Engineer: The target is a B-block binding subunit of TFIIIC domain-containing protein, possibly just one domain of it.

Target sequence: MVVFGVSKGCLKVLKVLSSSRANGTTQKEIIAATGLSVRSVKYALKTLVLRRLIWEIFLMDDLRCKMYLYGGKNGDK

Starting nanobody: QVQLVESGGGLVQAGASLRLSCAASGSISSDDIFEMGWYRQAPGKQRELVAAIISLNGNTNYADSVKGRFTISRDRAKNMVYLQMNSLKPEDTAVYYCNFLYDGGGELVESWGQGTQVTVSS

The predicted pose of the binder on its target:
């Protein structure tokens, strides 16, 4: 899947993540910060992960505790 | 949209090196750029990623076929991206395109250069 046509939702999500700390940001926090619907945030996150712009991480080995980071995990160079 | 101009391509022998450069024209802040990269397209093949660099932290991603031979780098002050290509092989022959992903007036925009030809003879 490729990002075709630029979406405002993807930009809003990416901007939230680009201004956040190294700890990552949850989907709930992203929804609150952007004001986007759950569906729009999920779509944007999927798109940005597939584009390799953001990284999905899991807290404490709990697959339900997902966080997102712009630029990948710390030390993922 | 910004215009991207590649340079540095040419005809070289296998084993040689080339350095590609890409410059963005227009008014764009380095803070608005999220990713810069190089793609290539050989005759009869689809365009493929060669290397990309994430603006925030400088993390890089390389195609397996170029790892250890190619190095992407950037000059954030000049909004330039470079590709150092060492140990060139005939299979590296392609048109190389640079690509910027950026905030283009409230939308996530992707811009492409016109391409620069790299030809590697055996």
């Amino acid at each position: 899947m490729v990002v075709f046509g630029v979406s405002k939702g993807c930009l809003k999500v990416l901007k939230v993540l680009s201004s956040s700390r190294a700890n990552g940001t949850t989907q709930k926090e992203i929804i609150a910060a952007t004001g986007l619907s759950v569906r729009s945030v999920k779509y944007a996150l999927k798109t940005l992960v597939l584009r390799r712009l953001i990284w999905e991480i899991f807290l404490m080995d709990d697959l339900r505790c997902k966080m997102y980071l712009y630029g990948g995990k710390n030390g993922d160079k | 949209q910004v215009q991207l101009v590649e340079s540095g391509g040419g005809l070289v022998q296998a084993g040689a090196s080339l350095r590609l450069s890409c410059a963005a024209s227009g008014s764009i802040s380095s803070d608005d750029i999220f990713e810069m990269g190089w793609y290539r397209q050989a005759p009869g093949k689809q365009r493929e990623l060669v290397a990309a660099i994430i603006s925030l932290n400088g993390n890089t991603n390389y195609a397996d076929s170029v790892k250890g031979r190619f190095t992407i780098s950037r000059d954030r002050a000049k909004n330039m991206v470079y590709l150092q290509m060492n140990s060139l092989k005939p299979e590296d022959t392609a048109v190389y395109y640079c690509n910027f992903l950026y905030d283009g007036g409230g939308e996530l925009v992707e811009s492409w250069g016109q391409g620069t030809q790299v030809t590697v003879s055996s």

How does the binder sit?

Analyst: Numbering runs sequentially along each chain, without an antibody scheme. The binder's CDR1 Phe34 and CDR3 Leu108 cover the target's helical Leu11 and Leu14, while CDR2 lies along target Tyr70 and Gly71. Binder Glu35 and Glu110 form salt bridges with target Arg51, and binder Asp103 pairs with target Lys15. All structures and binding effects here are computed, with no experimental confirmation.

Engineer: What does p.Leu56Ile/p.Asn57His do in the binder's CDR2?

Analyst: The predicted effect is negative, so the starting design remains the incumbent. Leu56 rests against target Tyr70, whereas isoleucine only grazes it and Ser18. His57 reaches Tyr70 but gives up asparagine's hydrogen bond to the target's Gly71 backbone. Either substitution could be responsible.

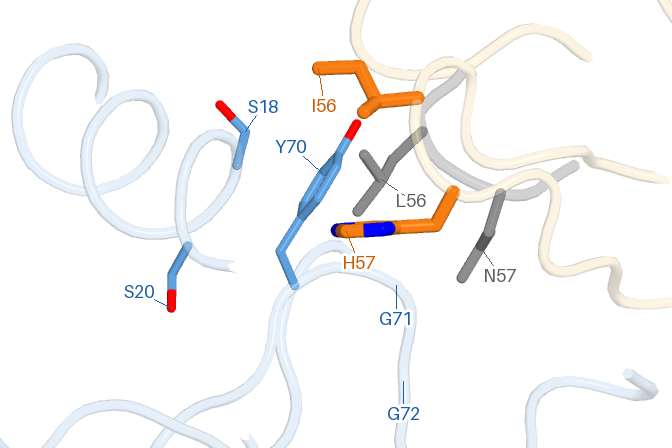
The p.Leu56Ile/p.Asn57His site, with old side chains gray, new ones orange, and target residues including Ser18, Tyr70 and Gly71 blue. Throughout, dashed lines are the polar contacts of just the one model drawn; only those that persist from model to model count as bonds in the text.

Engineer: And p.Asp103Leu in CDR3?

Analyst: That is predicted to be negative too. Aspartate touches target Leu11 and pairs with Lys15. Leucine cannot supply that charge, which may matter, but this design cannot be placed reliably, so its contacts are unknown.

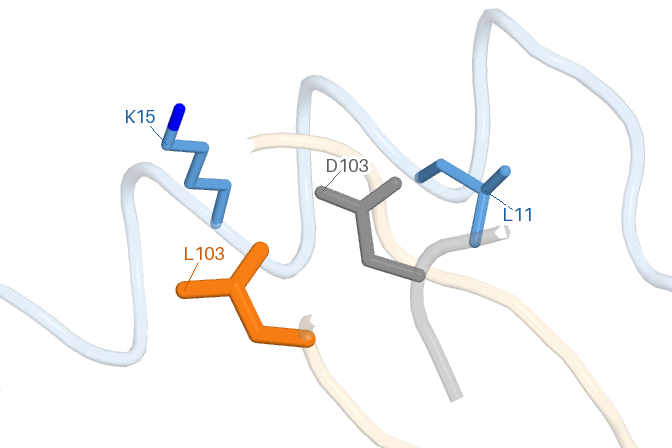
The p.Asp103Leu substitution beside target Leu11 and Lys15.

Engineer: What about p.Ile54Tyr in CDR2?

Analyst: The predicted effect is positive, and this becomes the incumbent. Tyrosine keeps isoleucine's contacts with target Tyr70 and Gly71, extends to Arg52, Leu53 and Gly72, and hydrogen-bonds to the Arg52 backbone. A broad ring with a polar tip seems suited to spanning these loops. The backbones of binder Ser55 and Leu56 also gain hydrogen bonds to Tyr70, although binder Glu35 loses its salt bridge.

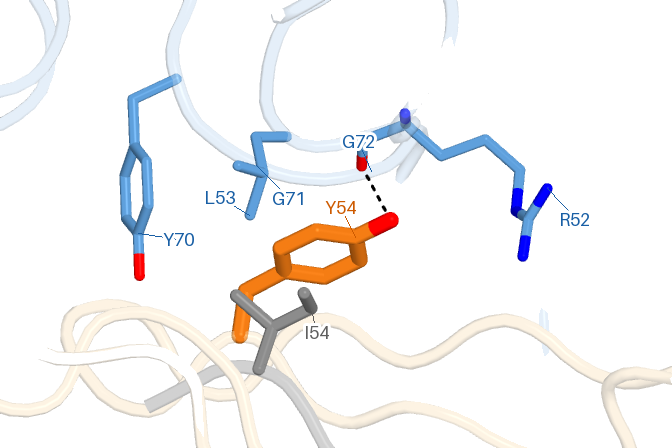
The p.Ile54Tyr substitution among target Arg52, Leu53 and Tyr70 through Gly72.

Engineer: How does p.Tyr54Ile/p.Leu108His compare with that?

Analyst: It comes out negative in the prediction. Ile54 loses the hydrogen bond to target Arg52. In CDR3, Leu108 covers target Leu11 and Leu14, while the more polar histidine scarcely reaches Leu11. The binder shifts, bringing its Glu35 and Tyr39 into bonds with target Arg51, apparently without making up for the losses.

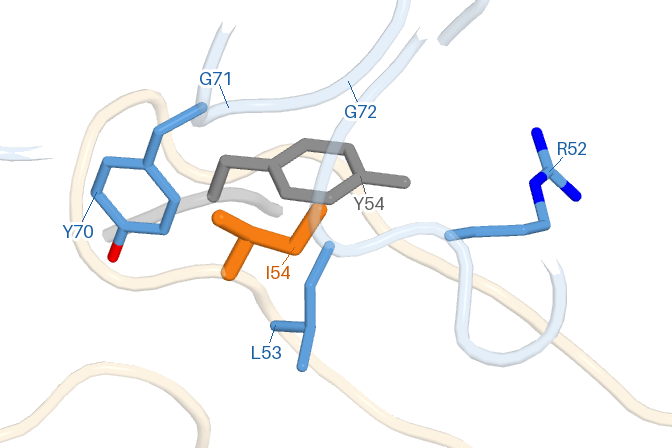
The p.Tyr54Ile substitution with target Arg52, Leu53 and Tyr70.

Engineer: And p.Glu35Asp/p.Tyr54Ile?

Analyst: Here the predicted effect is strongly negative. The shorter Asp35 in CDR1 still touches target Leu53, but Ile54 retreats to target Tyr70 and Gly71. The backbone bonds from binder Ser55 and Leu56 disappear, though binder Asn59 gains one to Gly71. Losing the ring probably hurts, and the shorter acid may add to the cost.

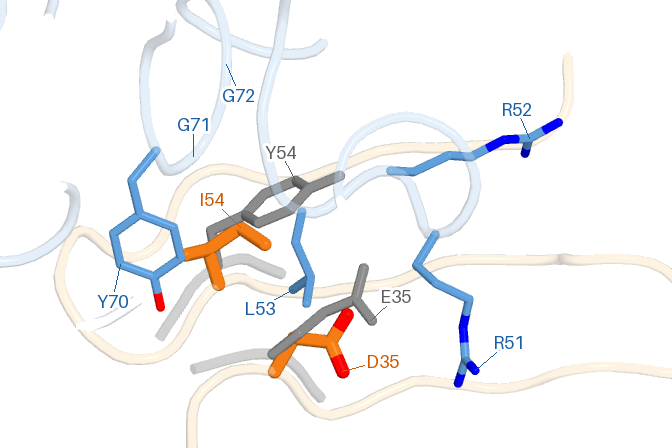
The p.Glu35Asp/p.Tyr54Ile pair near target Arg51, Leu53 and Tyr70.

Engineer: What happens with p.Asn59Thr/p.Glu107Leu?

Analyst: The prediction is positive, and both substitutions carry forward. In CDR2, Thr59 keeps the hydrogen bond to the target's Gly72 backbone and lies against Gly72 and Gly75 instead of Asn74. In CDR3, Glu107 leans on target Lys8, whereas leucine only brushes Lys8 and Leu11. Binder Glu35 regains its salt bridge, and binder Leu101 and Leu108 reach target Arg51 and Phe4, respectively, while bonds to target Asp76 are lost. Neither substitution can take sole credit.

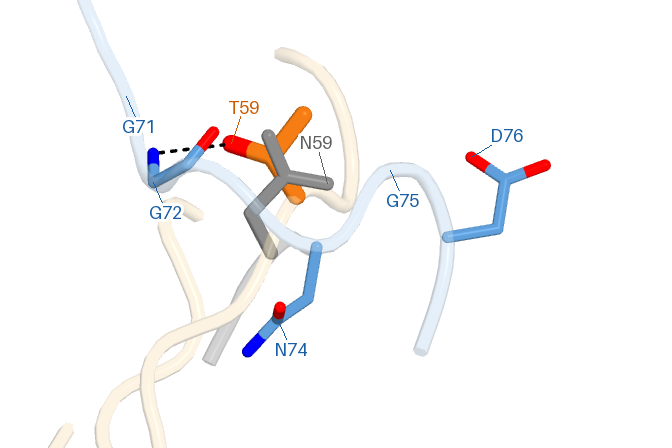
The p.Asn59Thr substitution beside target Gly72, Asn74 and Gly75.

Engineer: What does p.Glu35Leu do in CDR1?

Analyst: Its predicted effect is negative. Leucine preserves the contact with target Leu53 but cannot form glutamate's salt bridge to Arg51, and binder Leu101 loses touch with that arginine. Hydrophobic contact alone seems a poor replacement beside this positive charge.

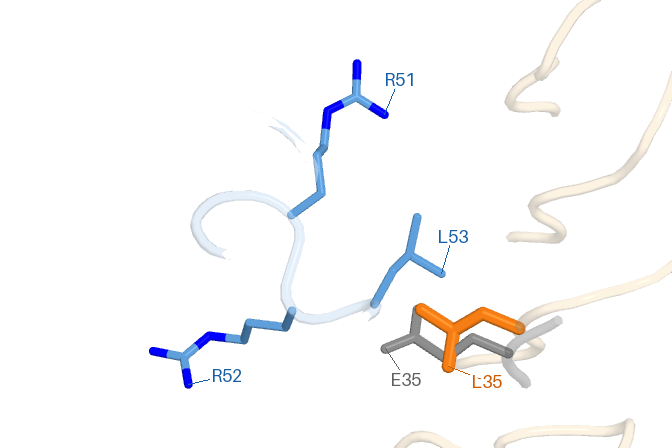
The p.Glu35Leu substitution with target Arg51, Arg52 and Leu53.

Engineer: And the combination p.Glu35Leu/p.Leu56Ser?

Analyst: Again the prediction is negative. Leu35 lacks the salt bridge, and binder Leu108 leaves target Phe4. In CDR2, Ser56 retains both leucine's packing and its backbone hydrogen bond with target Tyr70. Since Leu35 is unfavorable alone, it may account for the result.

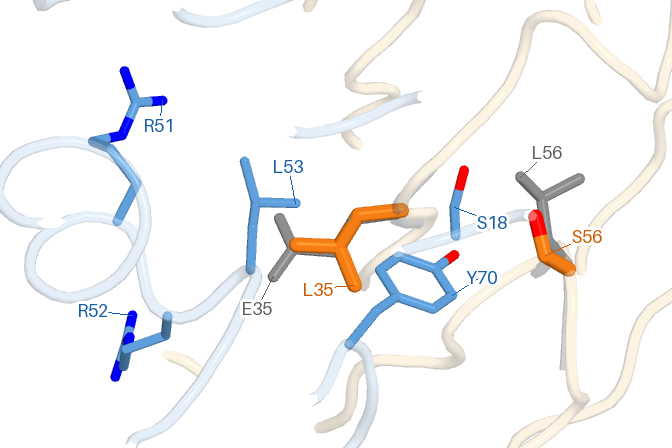
The p.Glu35Leu/p.Leu56Ser pair near target Arg51, Leu53 and Tyr70.

Engineer: How does p.Asp103Val fare?

Analyst: The effect is predicted to be negative. Valine still touches target Leu11, but the salt bridge to Lys15 goes, and binder Phe34 trades contact with Lys15 for target Tyr70. Together with the leucine result, this suggests that the charge at 103 matters.

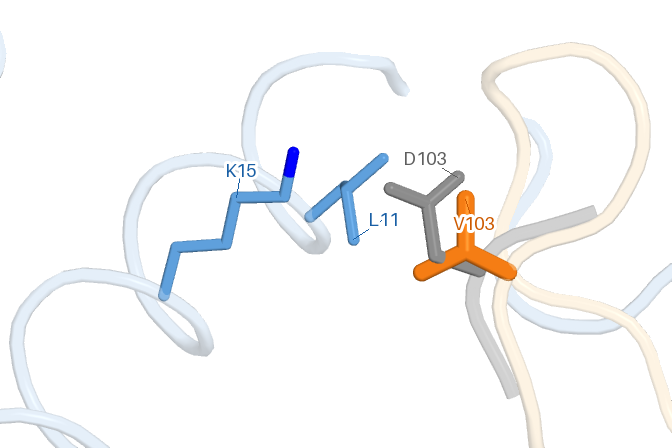
The p.Asp103Val substitution beside target Leu11 and Lys15.

Engineer: What about p.Thr60Ser in CDR2?

Analyst: The predicted effect is about neutral, and the incumbent stays. Both residues bond through their backbone to target Asn74, which may explain why the methyl group is dispensable. Serine adds a backbone bond to target Lys73, while binder Glu35 loses its salt bridge.

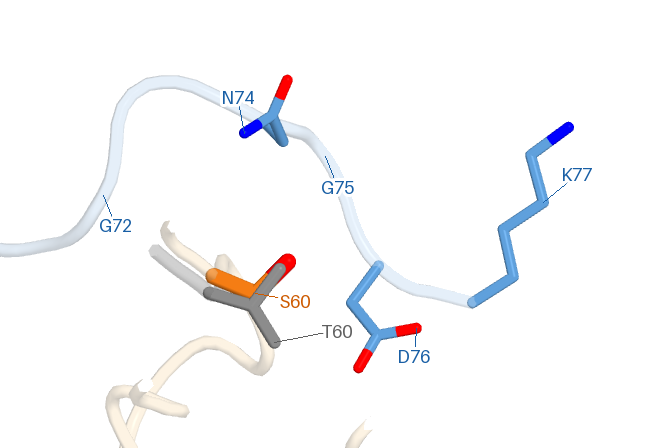
The p.Thr60Ser substitution near target Gly72, Asn74 and Gly75.

Engineer: And p.Phe34Met/p.Glu35Gln in CDR1?

Analyst: That design has a negative predicted effect. Phe34 spreads across target Leu11, Leu14, Lys15 and Ser18. Methionine keeps only Leu14 of these, along with the backbone bond to target Tyr70. Gln35 touches target Leu53 but has no charge to pair with Arg51. Both losses plausibly contribute.

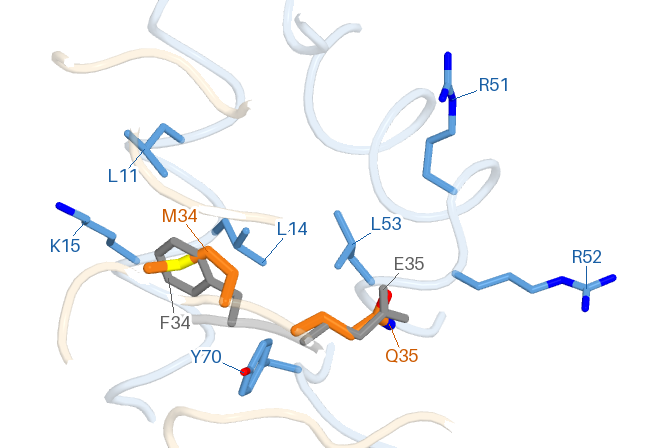
The p.Phe34Met/p.Glu35Gln pair with target Leu11, Leu14, Arg51 and Tyr70.

Engineer: What does p.Leu101Arg do in CDR3?

Analyst: The prediction is essentially unchanged, so Leu101 stays. Leucine contacts target Phe4, Arg51 and Leu53. Arginine drops Phe4, keeps the others and hydrogen-bonds to the Arg51 backbone, while binder Glu35 loses its salt bridge. The gains and losses may cancel.

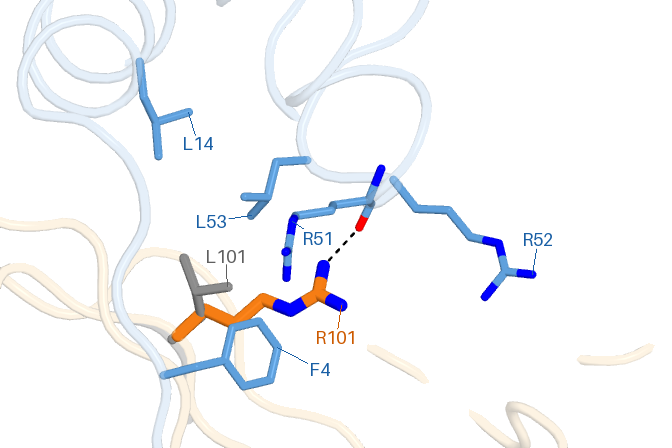
The p.Leu101Arg substitution among target Phe4, Arg51 and Leu53.

Engineer: How about p.Tyr54His/p.Thr59Ile in CDR2?

Analyst: A large negative effect is predicted. His54 keeps the hydrogen bond to the target's Arg52 backbone but no longer reaches Leu53 or Gly72. Ile59 touches target Gly72 but, lacking a hydroxyl, loses threonine's hydrogen bond there. The bond to Arg52 is apparently not enough, though the two substitutions cannot be separated.

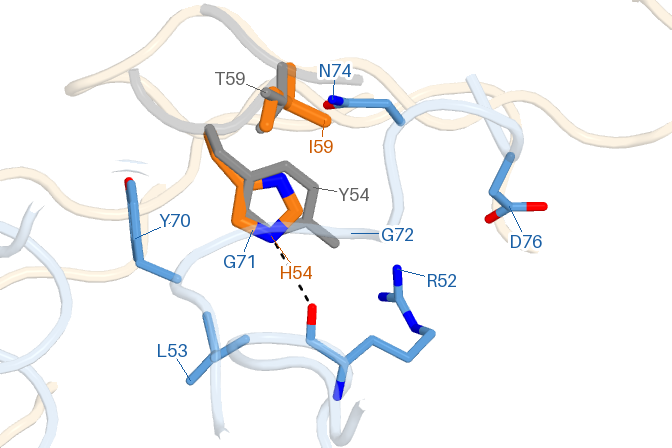
The p.Tyr54His/p.Thr59Ile pair near target Arg52, Leu53 and Gly72.

Engineer: And p.Tyr54Ile/p.Leu107Glu?

Analyst: The prediction is strongly negative. Glu107 recovers its contact with target Lys8, which leucine only skims, but Ile54 gives up target Arg52, Leu53 and Gly72. Binder Phe34 also covers less of the helix. Every design that restores Ile54 falls behind, consistent with tyrosine's benefit on its own.

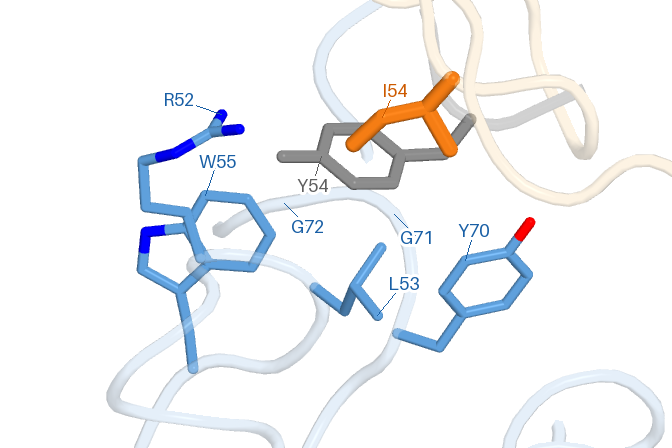
The p.Tyr54Ile substitution with target Arg52, Leu53, Trp55 and Tyr70.

Engineer: What about p.Glu35Leu/p.Leu107Glu?

Analyst: This one is negative in the prediction. Leu35 again keeps target Leu53 and forfeits the salt bridge to Arg51. Position 107 stays marginal, with glutamate just grazing target Val3 and Leu11, so Leu35 is the likelier cause.

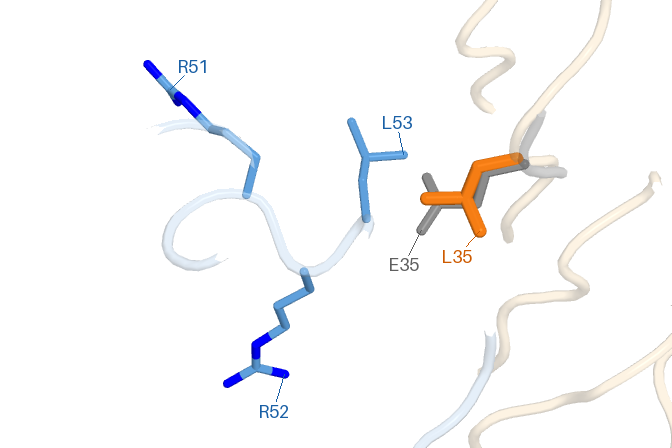
The p.Glu35Leu substitution beside target Arg51, Arg52 and Leu53.

Engineer: How does p.Phe34Gln/p.Asn61Glu fare?

Analyst: The predicted effect is large and negative. In the incumbent, Phe34 covers the target helix and CDR2's Asn61 hydrogen-bonds to the target's Lys73 backbone. Polar glutamine may suit the helix's leucines poorly, but the design's placement is too uncertain for contacts to explain the result.

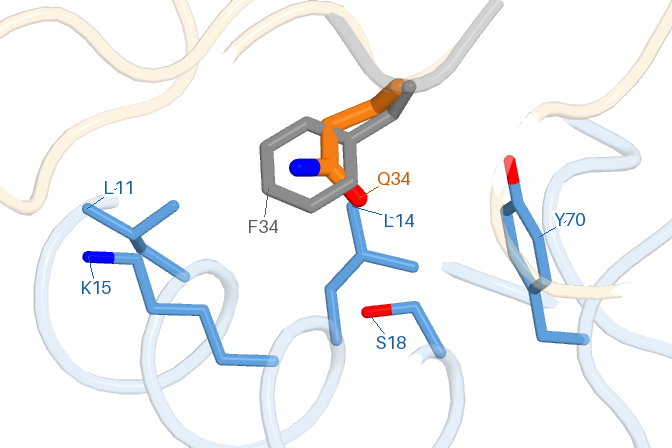
The p.Phe34Gln substitution laid onto the earlier design's pose, with target Leu11, Leu14, Lys15 and Ser18.

Engineer: And p.Ser55His/p.Leu101Ala?

Analyst: The predicted effect is positive, making this the incumbent. In CDR2, His55 keeps serine's backbone bond to target Tyr70. Ala101 retains target Phe4 but lets go of Arg51 and Leu53. Nearby, binder Leu108 gains a backbone bond with target Gly5 and contact with Leu53, and binder Val109 reaches target Val3. The smaller residue may let CDR3 settle against the target's N-terminus, although His55 could also contribute.

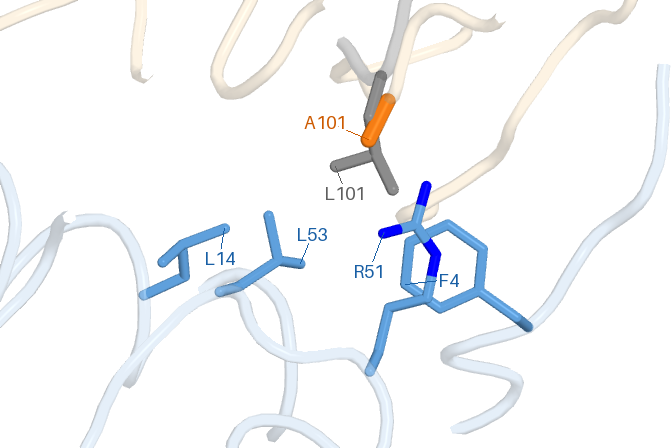
The p.Leu101Ala substitution among target Phe4, Leu14, Arg51 and Leu53.

Engineer: Which design is best overall?

Analyst: That incumbent, carrying p.Ile54Tyr/p.Ser55His/p.Asn59Thr/p.Leu101Ala/p.Glu107Leu. It is predicted to be far better than the start, with a confidently modeled interface.

Final sequence: QVQLVESGGGLVQAGASLRLSCAASGSISSDDIFEMGWYRQAPGKQRELVAAIYHLNGTTNYADSVKGRFTISRDRAKNMVYLQMNSLKPEDTAVYYCNFAYDGGGLLVESWGQGTQVTVSS

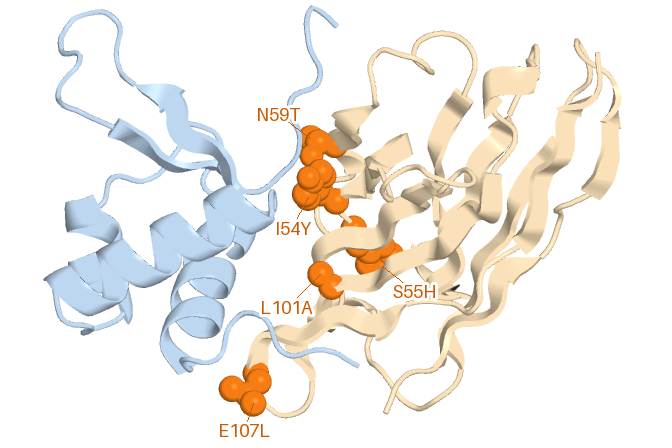
The whole final complex, with the target pale blue, the binder pale orange and side chains that differ from the start as orange spheres.

Engineer: So what does this target want from a binder?

Analyst: The predictions favor aromatic residues at binder positions 34 and 54: phenylalanine across the target's Leu11 and Leu14, and tyrosine bridging its Arg52 and Tyr70 regions. They also favor acids, with binder Asp103 facing target Lys15 and binder Glu35 near target Arg51, although that second salt bridge comes and goes in well-ranked designs.

Around these, CDR2 hydrogen-bonds along target Tyr70 to Asn74, and binder Leu108 to Glu110 follow the target's N-terminus. A hydroxyl at binder 59, a small residue at 101 and a hydrophobic one at 108 fit this arrangement, though the evidence comes from paired substitutions. The predictions argue against making either acid hydrophobic or giving up either aromatic residue.